# Tuning a minibinder against a fungal S26 peptidase domain

The surface this binder covers runs from the exposed edge of a beta sheet, across a loop rich in proline, to a short helix and the loops around it. It belongs to a peptidase S26 domain-containing protein from Agaricomycetes. The binder, 86 residues long, meets it with helices, loops and one short strand.

Target sequence: MFRNSALKKLGLGCLHAVNLACFLHLFKENVGSPCLTYGPSMLPTFESTGEVAIESIISHRLAPQSLARGELISLKSPINPNRIICKRVIGLPGDTICVDPTGLKASTTEHVSIPKGHIWIAGDNTSCSTDSRDYGPVSVALIRGRIVARVRCFR

Starting binder: GDEEIEAEARTPEFRAWFKQWLKRMRKRRLEQGDPDDYYSEDPDEGLPLSDARAERQYELFMEYAAPAALERSLKKYRKDMRRAAQ

Computed backbone of the complex, before any changes:
């Protein structure tokens, strides 16, 4: 009986913690969240070791047609569906894009037209990014969200 | 045409090459410490790519790839095949 009062308080606390965790999970999956960015593919835009960015999922869900050239997005990797990658939109449907202006992965004269429902993406660090230069245009269905802000960490 | 591109991309020869290309990409990333991702939900992220996983990734790529993406992969494939023939 007396142990039951302590168990009830513990159980209620655990239930509230589970409810909070479920809410945060649903919010993160449907609306947006702060996230840590890491990796060298977006240098110098993002430092490889700990910039915090704000990912907005709902802005893309509500206005997918508003996607603009130069926008930072998060998306499922077209070659590994369990990876979420961050890249910059370089080309929109109807654009003709130079595949690799640097010549590192393709001739500087090679161009491609971006079909409907697809975009061309690239990492800001062209020497260290796996992007459309490797796997071509990517379907907009793979887009998870948009990076709408960052908290700068100067060093 | 697009039908010819898709037909060539579905051949067993290209499929085998594409799976090996995926394995080489994973191996390079693991060796160089060059994670090109925001975050990963893959429990096997730190491991070499198994053949079964490579097959699933090929099927997903074929599901979403535009003809231009297939053609770009086929261009790499044809280049590798010409090099091997010499």
């Amino acid at each position: 009986m007396f142990r039951n009062s302590a168990l009830k308080k513990l159980g209620l606390g655990c239930l509230h913690a589970v409810n909070l965790a479920c809410f945060l999970h649903l919010f993160k999956e449907n609306v947006g969240s702060p996230c840590l960015t890491y990796g060298p593919s977006m240098l110098p835009t993002f430092e490889s070791t700990g910039e915090v960015a704000i990912e907005s999922i709902i802005s893309h869900r509500l206005a997918p047609q508003s996607l603009a050239r130069g926008e930072l997005i998060s998306l499922k990797s077209p070659i590994n569906p369990n990876r979420i990658i961050c890249k910059r939109v370089i080309g929109l449907p109807g654009d003709t894009i130079c595949v690799d202006p640097t010549g590192l992965k393709a001739s500087t004269t090679e161009h491609v037209s971006i079909p409907k429902g697809h975009i061309w993406i690239a990492g800001d660090n062209t020497s260290c990014s796996t992007d459309s230069r490797d796997y071509g245009p990517v379907s907009v269905a793979l887009i998870r969200g948009r990076i709408v802000a960052r908290v700068r960490c100067f060093r | 045409g697009d039908e010819e591109i898709e037909a060539e991309a579905r051949t067993p020869e290209f499929r085998a090459w594409f799976k090996q290309w995926l394995k080489r990409m994973r191996k390079r990333r693991l060796e160089q410490g060059d994670p090109d991702d925001y975050y990963s939900e893959d429990p096997d992220e730190g491991l070499p790519l198994s053949d079964a996983r490579a097959e699933r990734q090929y099927e997903l790529f074929m599901e979403y790839a535009a003809p231009a993406a297939l053609e770009r992969s086929l261009k790499k494939y044809r280049k590798d095949m010409r090099r091997a023939a010499q």

All structures and binding outcomes here come from computation, and none has been measured in an experiment. Each variant is built from the working design, the best one up to that point, and compared with it.

## E45D

The binder's Glu45 sits in a loop and forms a salt bridge with the target's Arg83. Can aspartate, with the same charge on a shorter arm, stand in?

Computed binding goes down, and the variant has no reliable placement on the target. The salt bridge may need the full reach of glutamate.

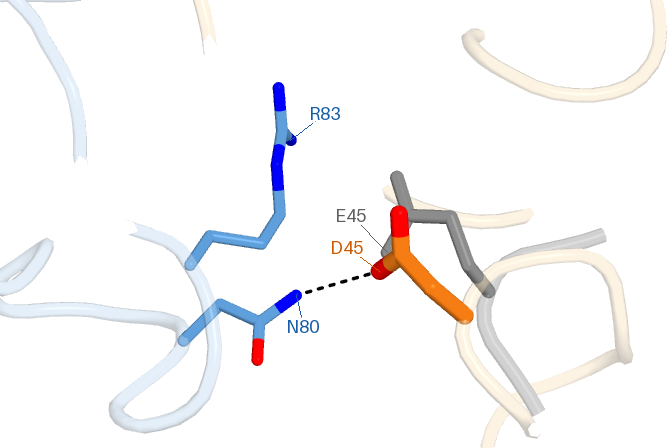
E45D near the target's Asn80 and Arg83, with the old side chain in gray, the new one in orange and target residues in blue. The close-ups each come from a single predicted structure, whose polar contacts are dashed; some don't hold up in repeat predictions, and the text doesn't count them.

## D36S

Asp36, in a binder loop, pairs with the target's Lys87, rests against Ser129 and Thr130, and hydrogen bonds to the side chain and backbone of Thr130. What does serine do here?

It brings a predicted loss, leaving the complex uncertain. A hydroxyl can hydrogen bond but cannot form a salt bridge, so it probably replaces only part of what the carboxylate does.

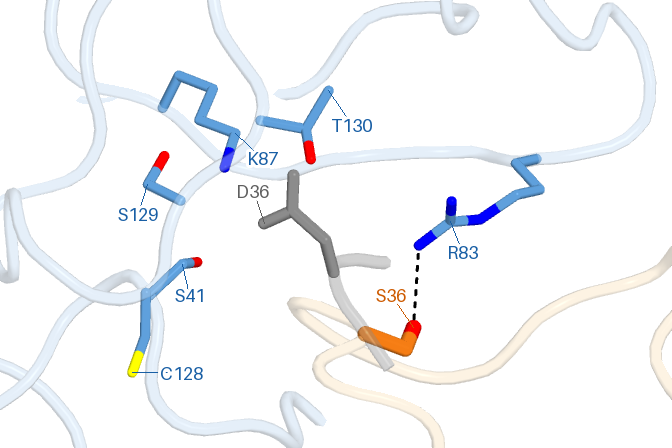
D36S with the target's Ser41, Lys87, Ser129 and Thr130.

## S40F

Ser40, on the binder's strand, only grazes the target's Asn82 and Arg83. What happens when it becomes phenylalanine?

The substitution is computed to be unfavorable, and no dependable binding arrangement emerges. A large ring might disturb how the strand lies against the target, though such light starting contacts offer little evidence.

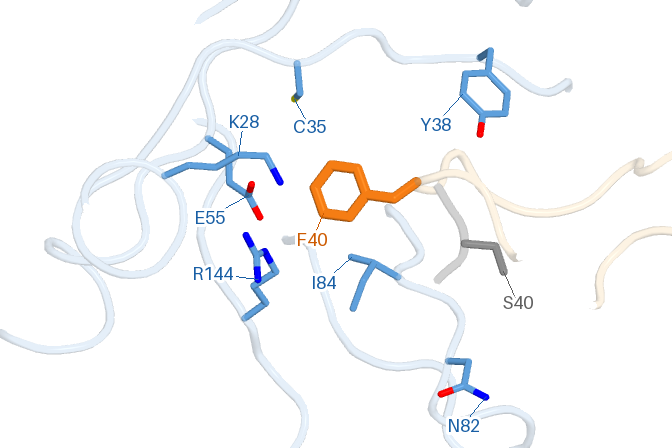
S40F laid onto the earlier design's pose, with target residues including Asn82, Ile84 and Arg144.

## A68L

Ala68, in the binder's fourth helix, lies against the target's Pro137. How does the larger leucine fare?

It is predicted to be harmful, and the binder's position becomes unclear. The helix may approach the proline too closely to admit much more than a methyl group.

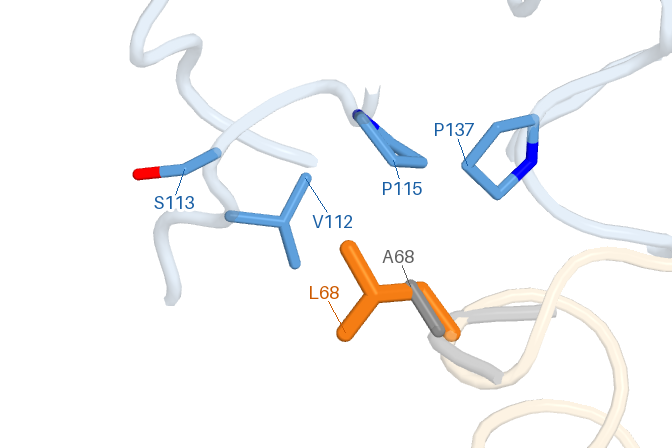
A68L beside the target's Val112, Pro115 and Pro137.

## A66Q/A69L

The binder's Ala66, in the loop before the fourth helix, touches the target's His118, while Ala69, within that helix, touches the target's Gly136. What comes of placing glutamine and leucine there?

The pair gives a predicted loss, with no trustworthy model of the complex. Crowding is plausible, since an alanine facing glycine lies close to the target's backbone, but either substitution could be responsible.

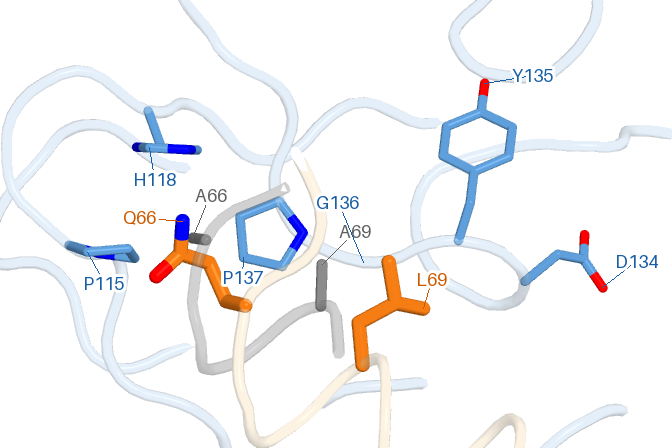
A66Q/A69L with the target's His118, Gly136 and Pro137.

## A69N

Here the binder's Ala69 changes alone. Does polar asparagine suit the spot facing the target's Gly136?

Computed binding falls, and the binder finds no convincing fit. Both replacements tried here are larger than alanine, which suggests limited space, although asparagine is also less suited to helices.

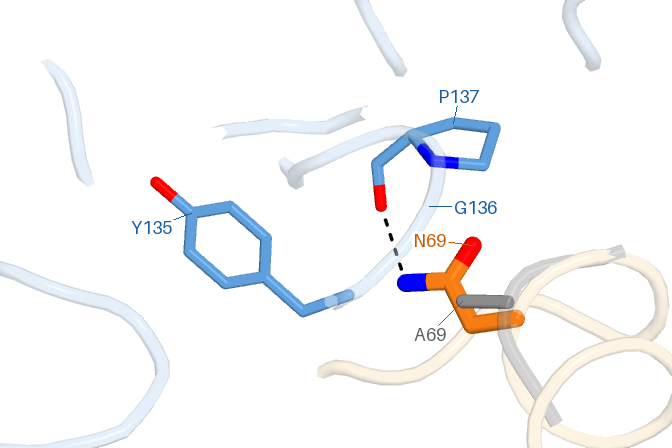
A69N next to the target's Tyr135, Gly136 and Pro137.

## W21L

Trp21, in the binder's second helix, leans on the target's Asp134. What is the effect of a smaller hydrophobic residue, leucine?

The effect is computed to be unfavorable, and the docking is left in doubt. The broad indole ring may fill space that leucine cannot, either at the interface or between the binder's own helices.

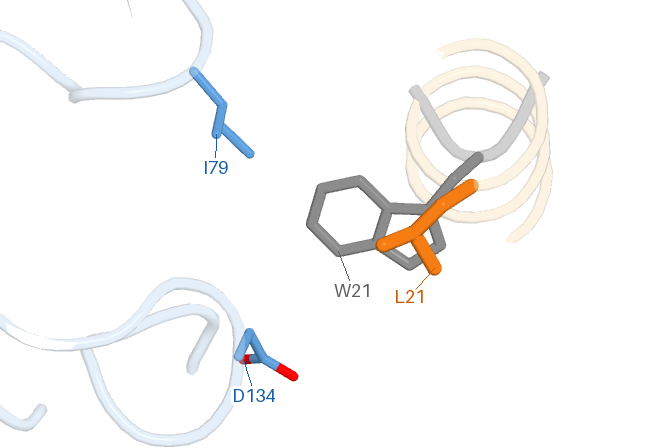
W21L with the target's Ile79 and Asp134.

## D36E/F61D

The binder's Asp36 engages the target's Lys87, Ser129 and Thr130. Phe61, in the binder's third helix, brushes the target's Pro78, Ile79 and Tyr135. How do a longer acid at 36 and a new acid at 61 perform?

Together they are predicted to be harmful, and the complex cannot be modelled with assurance. Glutamate may overshoot aspartate's partners, or a charge at 61 may sit badly among nonpolar groups. This variant cannot separate the two.

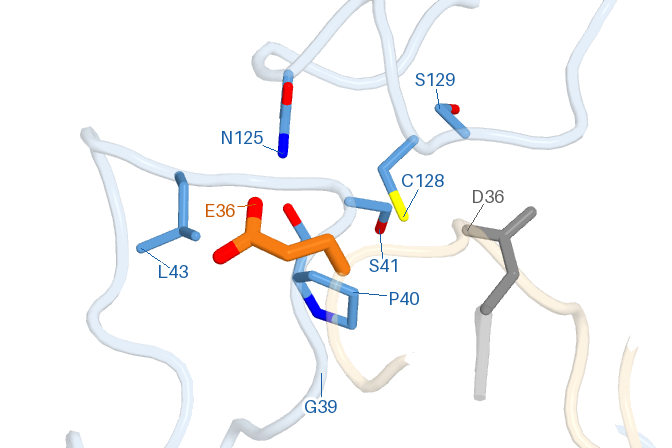
D36E laid onto the earlier design's pose, near the target's Pro40, Ser41, Cys128 and Ser129.

## L22P/Y39W

Leu22, in the binder's second helix, contacts the target's Ile79. Tyr39, on the binder's strand, lies against the target's Ile84, pairs with its backbone and hydrogen bonds to Arg144. What follows from proline at 22 and tryptophan at 39?

A predicted loss follows, with no clear bound arrangement. Proline tends to break helices, making it a natural suspect, but a contribution from the bulky tryptophan cannot be excluded.

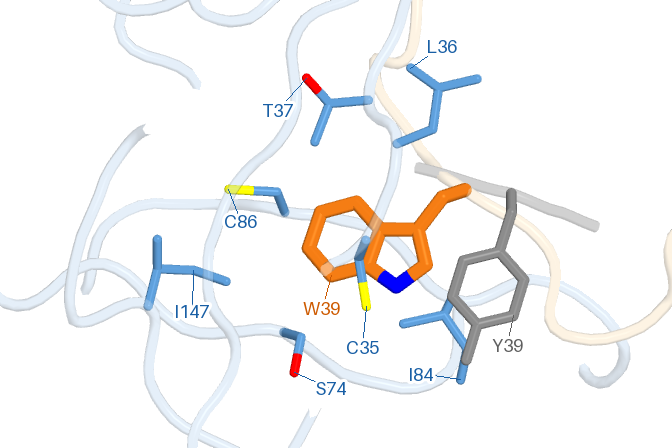
Y39W with target residues including Cys35, Ile84, Cys86 and Ile147.

## R53H

Arg53, in the binder's third helix, makes only glancing contact with the target's Asn82. Does a change to histidine matter?

Computed binding drops, and the binder's placement is no longer dependable. So faint a contact does not explain the result; arginine may have a role within the binder itself.

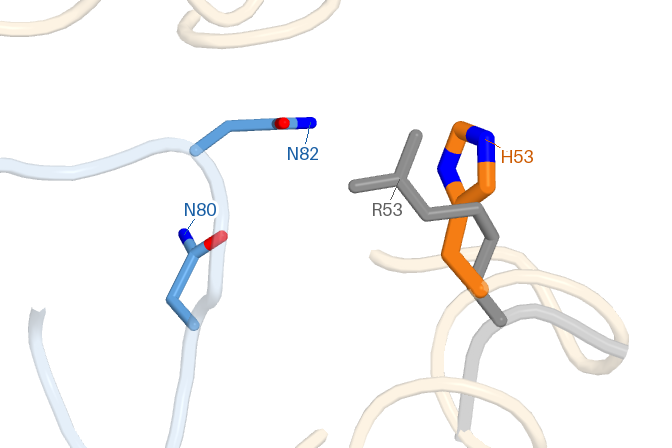
R53H near the target's Asn80 and Asn82.

## Y38F

Tyr38, on the binder's strand, nestles among the target's Cys35, Thr37, Ile84, Ile85, Cys86 and Ile147, and its backbone hydrogen bonds to Ile84. What happens without its hydroxyl?

The substitution is predicted to be harmless, with about the same result, and the working design keeps tyrosine. Phe38 retains those contacts and adds the target's Ala53 and Ser74, while the binder's Tyr39 picks up the target's Cys35 and a hydrogen bond to Glu55. The ring appears to do most of the work in this largely nonpolar patch.

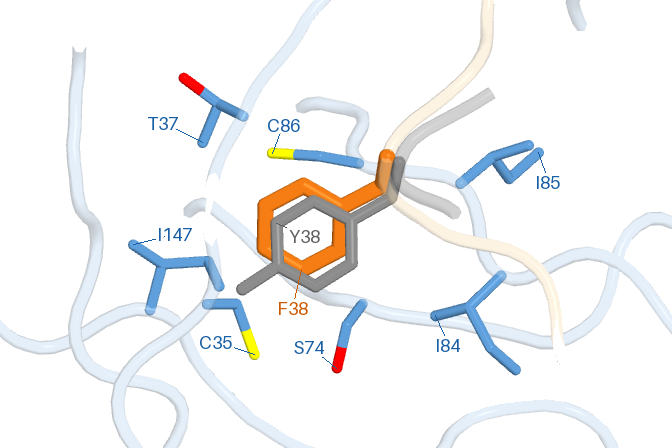
Y38F among the target's Cys35, Thr37, Ile84, Cys86 and Ile147.

## E45V

The binder's Glu45, salt-bridge partner of the target's Arg83, now becomes valine. How does a short, nonpolar side chain compare?

It is computed to be unfavorable and yields no credible complex. Taken with E45D, this suggests that the position needs both length and negative charge.

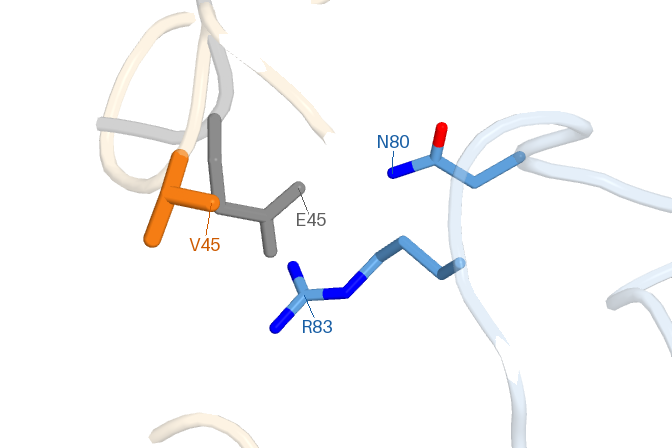
E45V with the target's Asn80 and Arg83.

## S40T/A68L

The binder's Ser40 skims the target's Asn82 and Arg83, and its Ala68 meets the target's Pro137. What do threonine and leucine do in combination?

Computed binding goes down, and where the binder sits is uncertain. A68L alone already gives a predicted loss, so little can be learned about threonine, except that it does not rescue the leucine.

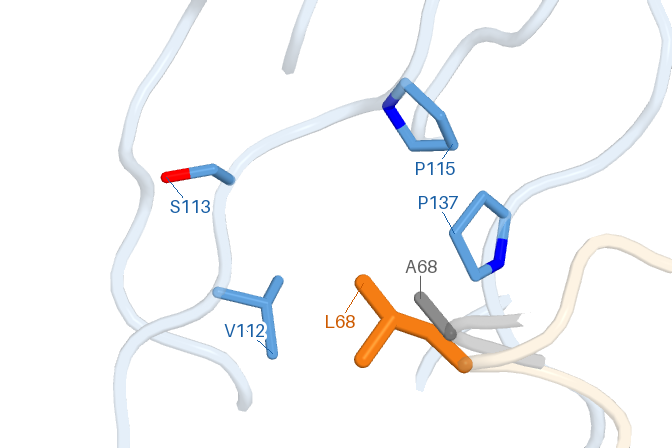
A68L, from the S40T/A68L variant, beside the target's Pro115 and Pro137.

## D37L/Y39R

The binder's loop residue Asp37 rests against the target's Arg83 and forms a salt bridge with it. The binder's Tyr39 contacts the target's Ile84 and hydrogen bonds to Arg144. What is the result of leucine at 37 and arginine at 39?

The result is a predicted gain, and this variant becomes the working design. Leu37 only lightly touches the target's Tyr38, Arg83 and Ile84. Arg39 keeps the side-chain contact and backbone pairing with Ile84, but brings its positive charge near the target's Lys28 and Arg144. Elsewhere, the binder's Asp36, Tyr64 and Arg72 lose packing against the target's Ser129, Ser139 and Arg133, respectively.

These contacts do not explain the improvement, and neither substitution can be credited alone.

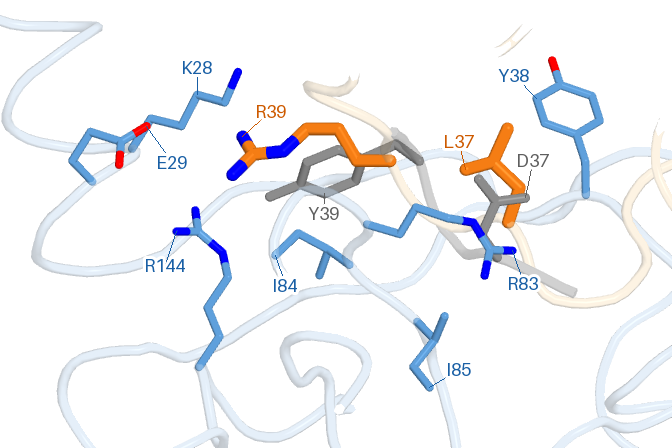
D37L/Y39R with the target's Lys28, Tyr38, Arg83, Ile84 and Arg144.

## A66P

The binder's Ala66 touches the target's His118 from the loop leading into the fourth helix. How does proline behave there?

Computed binding goes up, and Pro66 joins the working design. It keeps His118 and also reaches the target's Pro115, although the binder's Asp36 loses its hydrogen bond to the side chain of the target's Thr130. The compact ring probably adds nonpolar contact while stiffening the loop, a more natural setting for proline than the middle of a helix.

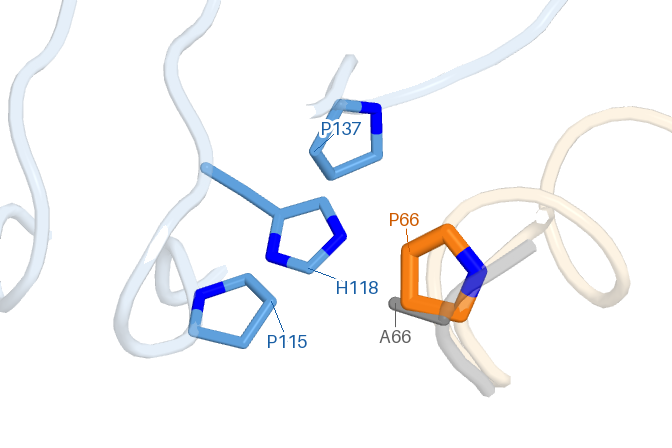
A66P with the target's Pro115, His118 and Pro137.

## L60F

Leu60, in the binder's third helix, sits against the target's Pro81. What changes with phenylalanine?

The substitution is predicted to be helpful and is carried forward. Phe60 spans the target's Lys76, Pro78 and Pro81. The binder's Asp36 recovers its hydrogen bond to the target's Thr130, and Tyr64 settles against the target's Ser139 and Leu142, while Phe61 loses the target's Tyr135. Aromatic rings stack well against prolines, which likely accounts for the better fit.

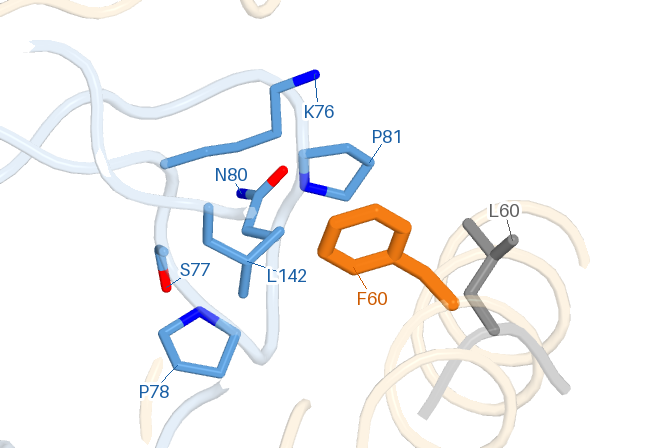
L60F with the target's Lys76, Pro78 and Pro81.

## Y38W

In the working design, the binder's Tyr38 contacts the target's Cys35, Leu36, Thr37, Ser74, Ile84, Ile85 and Cys86. It also hydrogen bonds to Glu55 and to the backbone of Ile84. What does tryptophan make of this site?

Computed binding is essentially unchanged, so tyrosine stays. Trp38 gives up the target's Leu36, Ser74 and Glu55, gains Ala53 and Ile147, and preserves the backbone pairing. As with Y38F, the patch seems to accept a different aromatic ring without rewarding it.

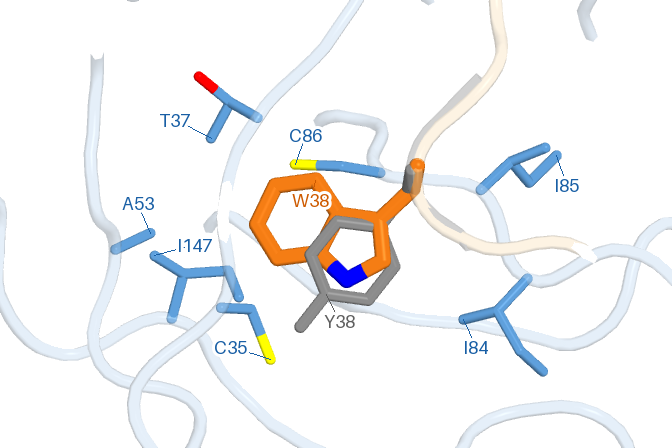
Y38W among the target's Cys35, Ala53, Ile84, Cys86 and Ile147.

## K76L

The binder's Lys76, in the fourth helix, hydrogen bonds to the backbone of the target's Asp134. What happens when leucine takes its place?

The swap is computed to be roughly neutral, and the working design retains lysine. Leu76 rests against Asp134 without the hydrogen bond, and the binder's Tyr64 loses contact with the target's Ser139. That hydrogen bond seems dispensable, or is perhaps offset by the new packing.

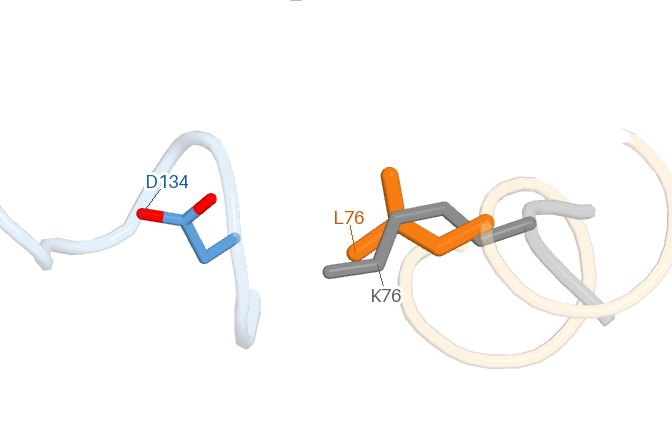
K76L beside the target's Asp134.

## The final design and what this target wants

The best design overall carries D37L/Y39R/L60F/A66P. Its predicted binding is far better than that of the starting design, and its interface is modelled with confidence.

Final binder: GDEEIEAEARTPEFRAWFKQWLKRMRKRRLEQGDPDLYRSEDPDEGLPLSDARAERQYEFFMEYAPPAALERSLKKYRKDMRRAAQ

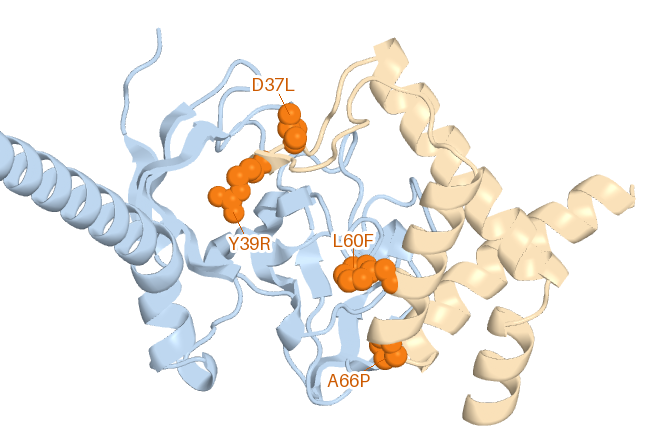
The whole final complex, with the target in pale blue, the binder in pale orange and side chains that differ from the start as orange spheres.

Along the target's sheet, the predictions favor a binder strand that pairs with Ile84 and supplies an aromatic ring at position 38, where tyrosine, phenylalanine and tryptophan perform similarly. They favor aspartate at binder position 36 for the target's Lys87 and Thr130, and glutamate at 45 for the target's Arg83. Leu37 and Arg39 in the binder are supported only as a pair.

The target's loop from Pro78 to Pro81 is best served, in these models, by hydrophobic side chains. The binder's Trp21, Leu22, Met25 and Phe61 gather around Ile79, and Phe60 covers the prolines. Farther along, the predictions favor proline at binder position 66 against the target's Pro115 and His118, and alanines at 68 and 69 against Pro137 and Gly136. The binder's Arg72 and Lys75 form salt bridges with the target's Glu110, though neither is varied here, and binder position 76 accepts lysine or leucine.

The predictions argue against enlarging the binder's Ala68 or Ala69, shortening or neutralizing Glu45, and replacing Asp36 with serine or Trp21 with leucine. They also disfavor S40F and R53H, a reminder that a residue with little visible contact is not necessarily free to change.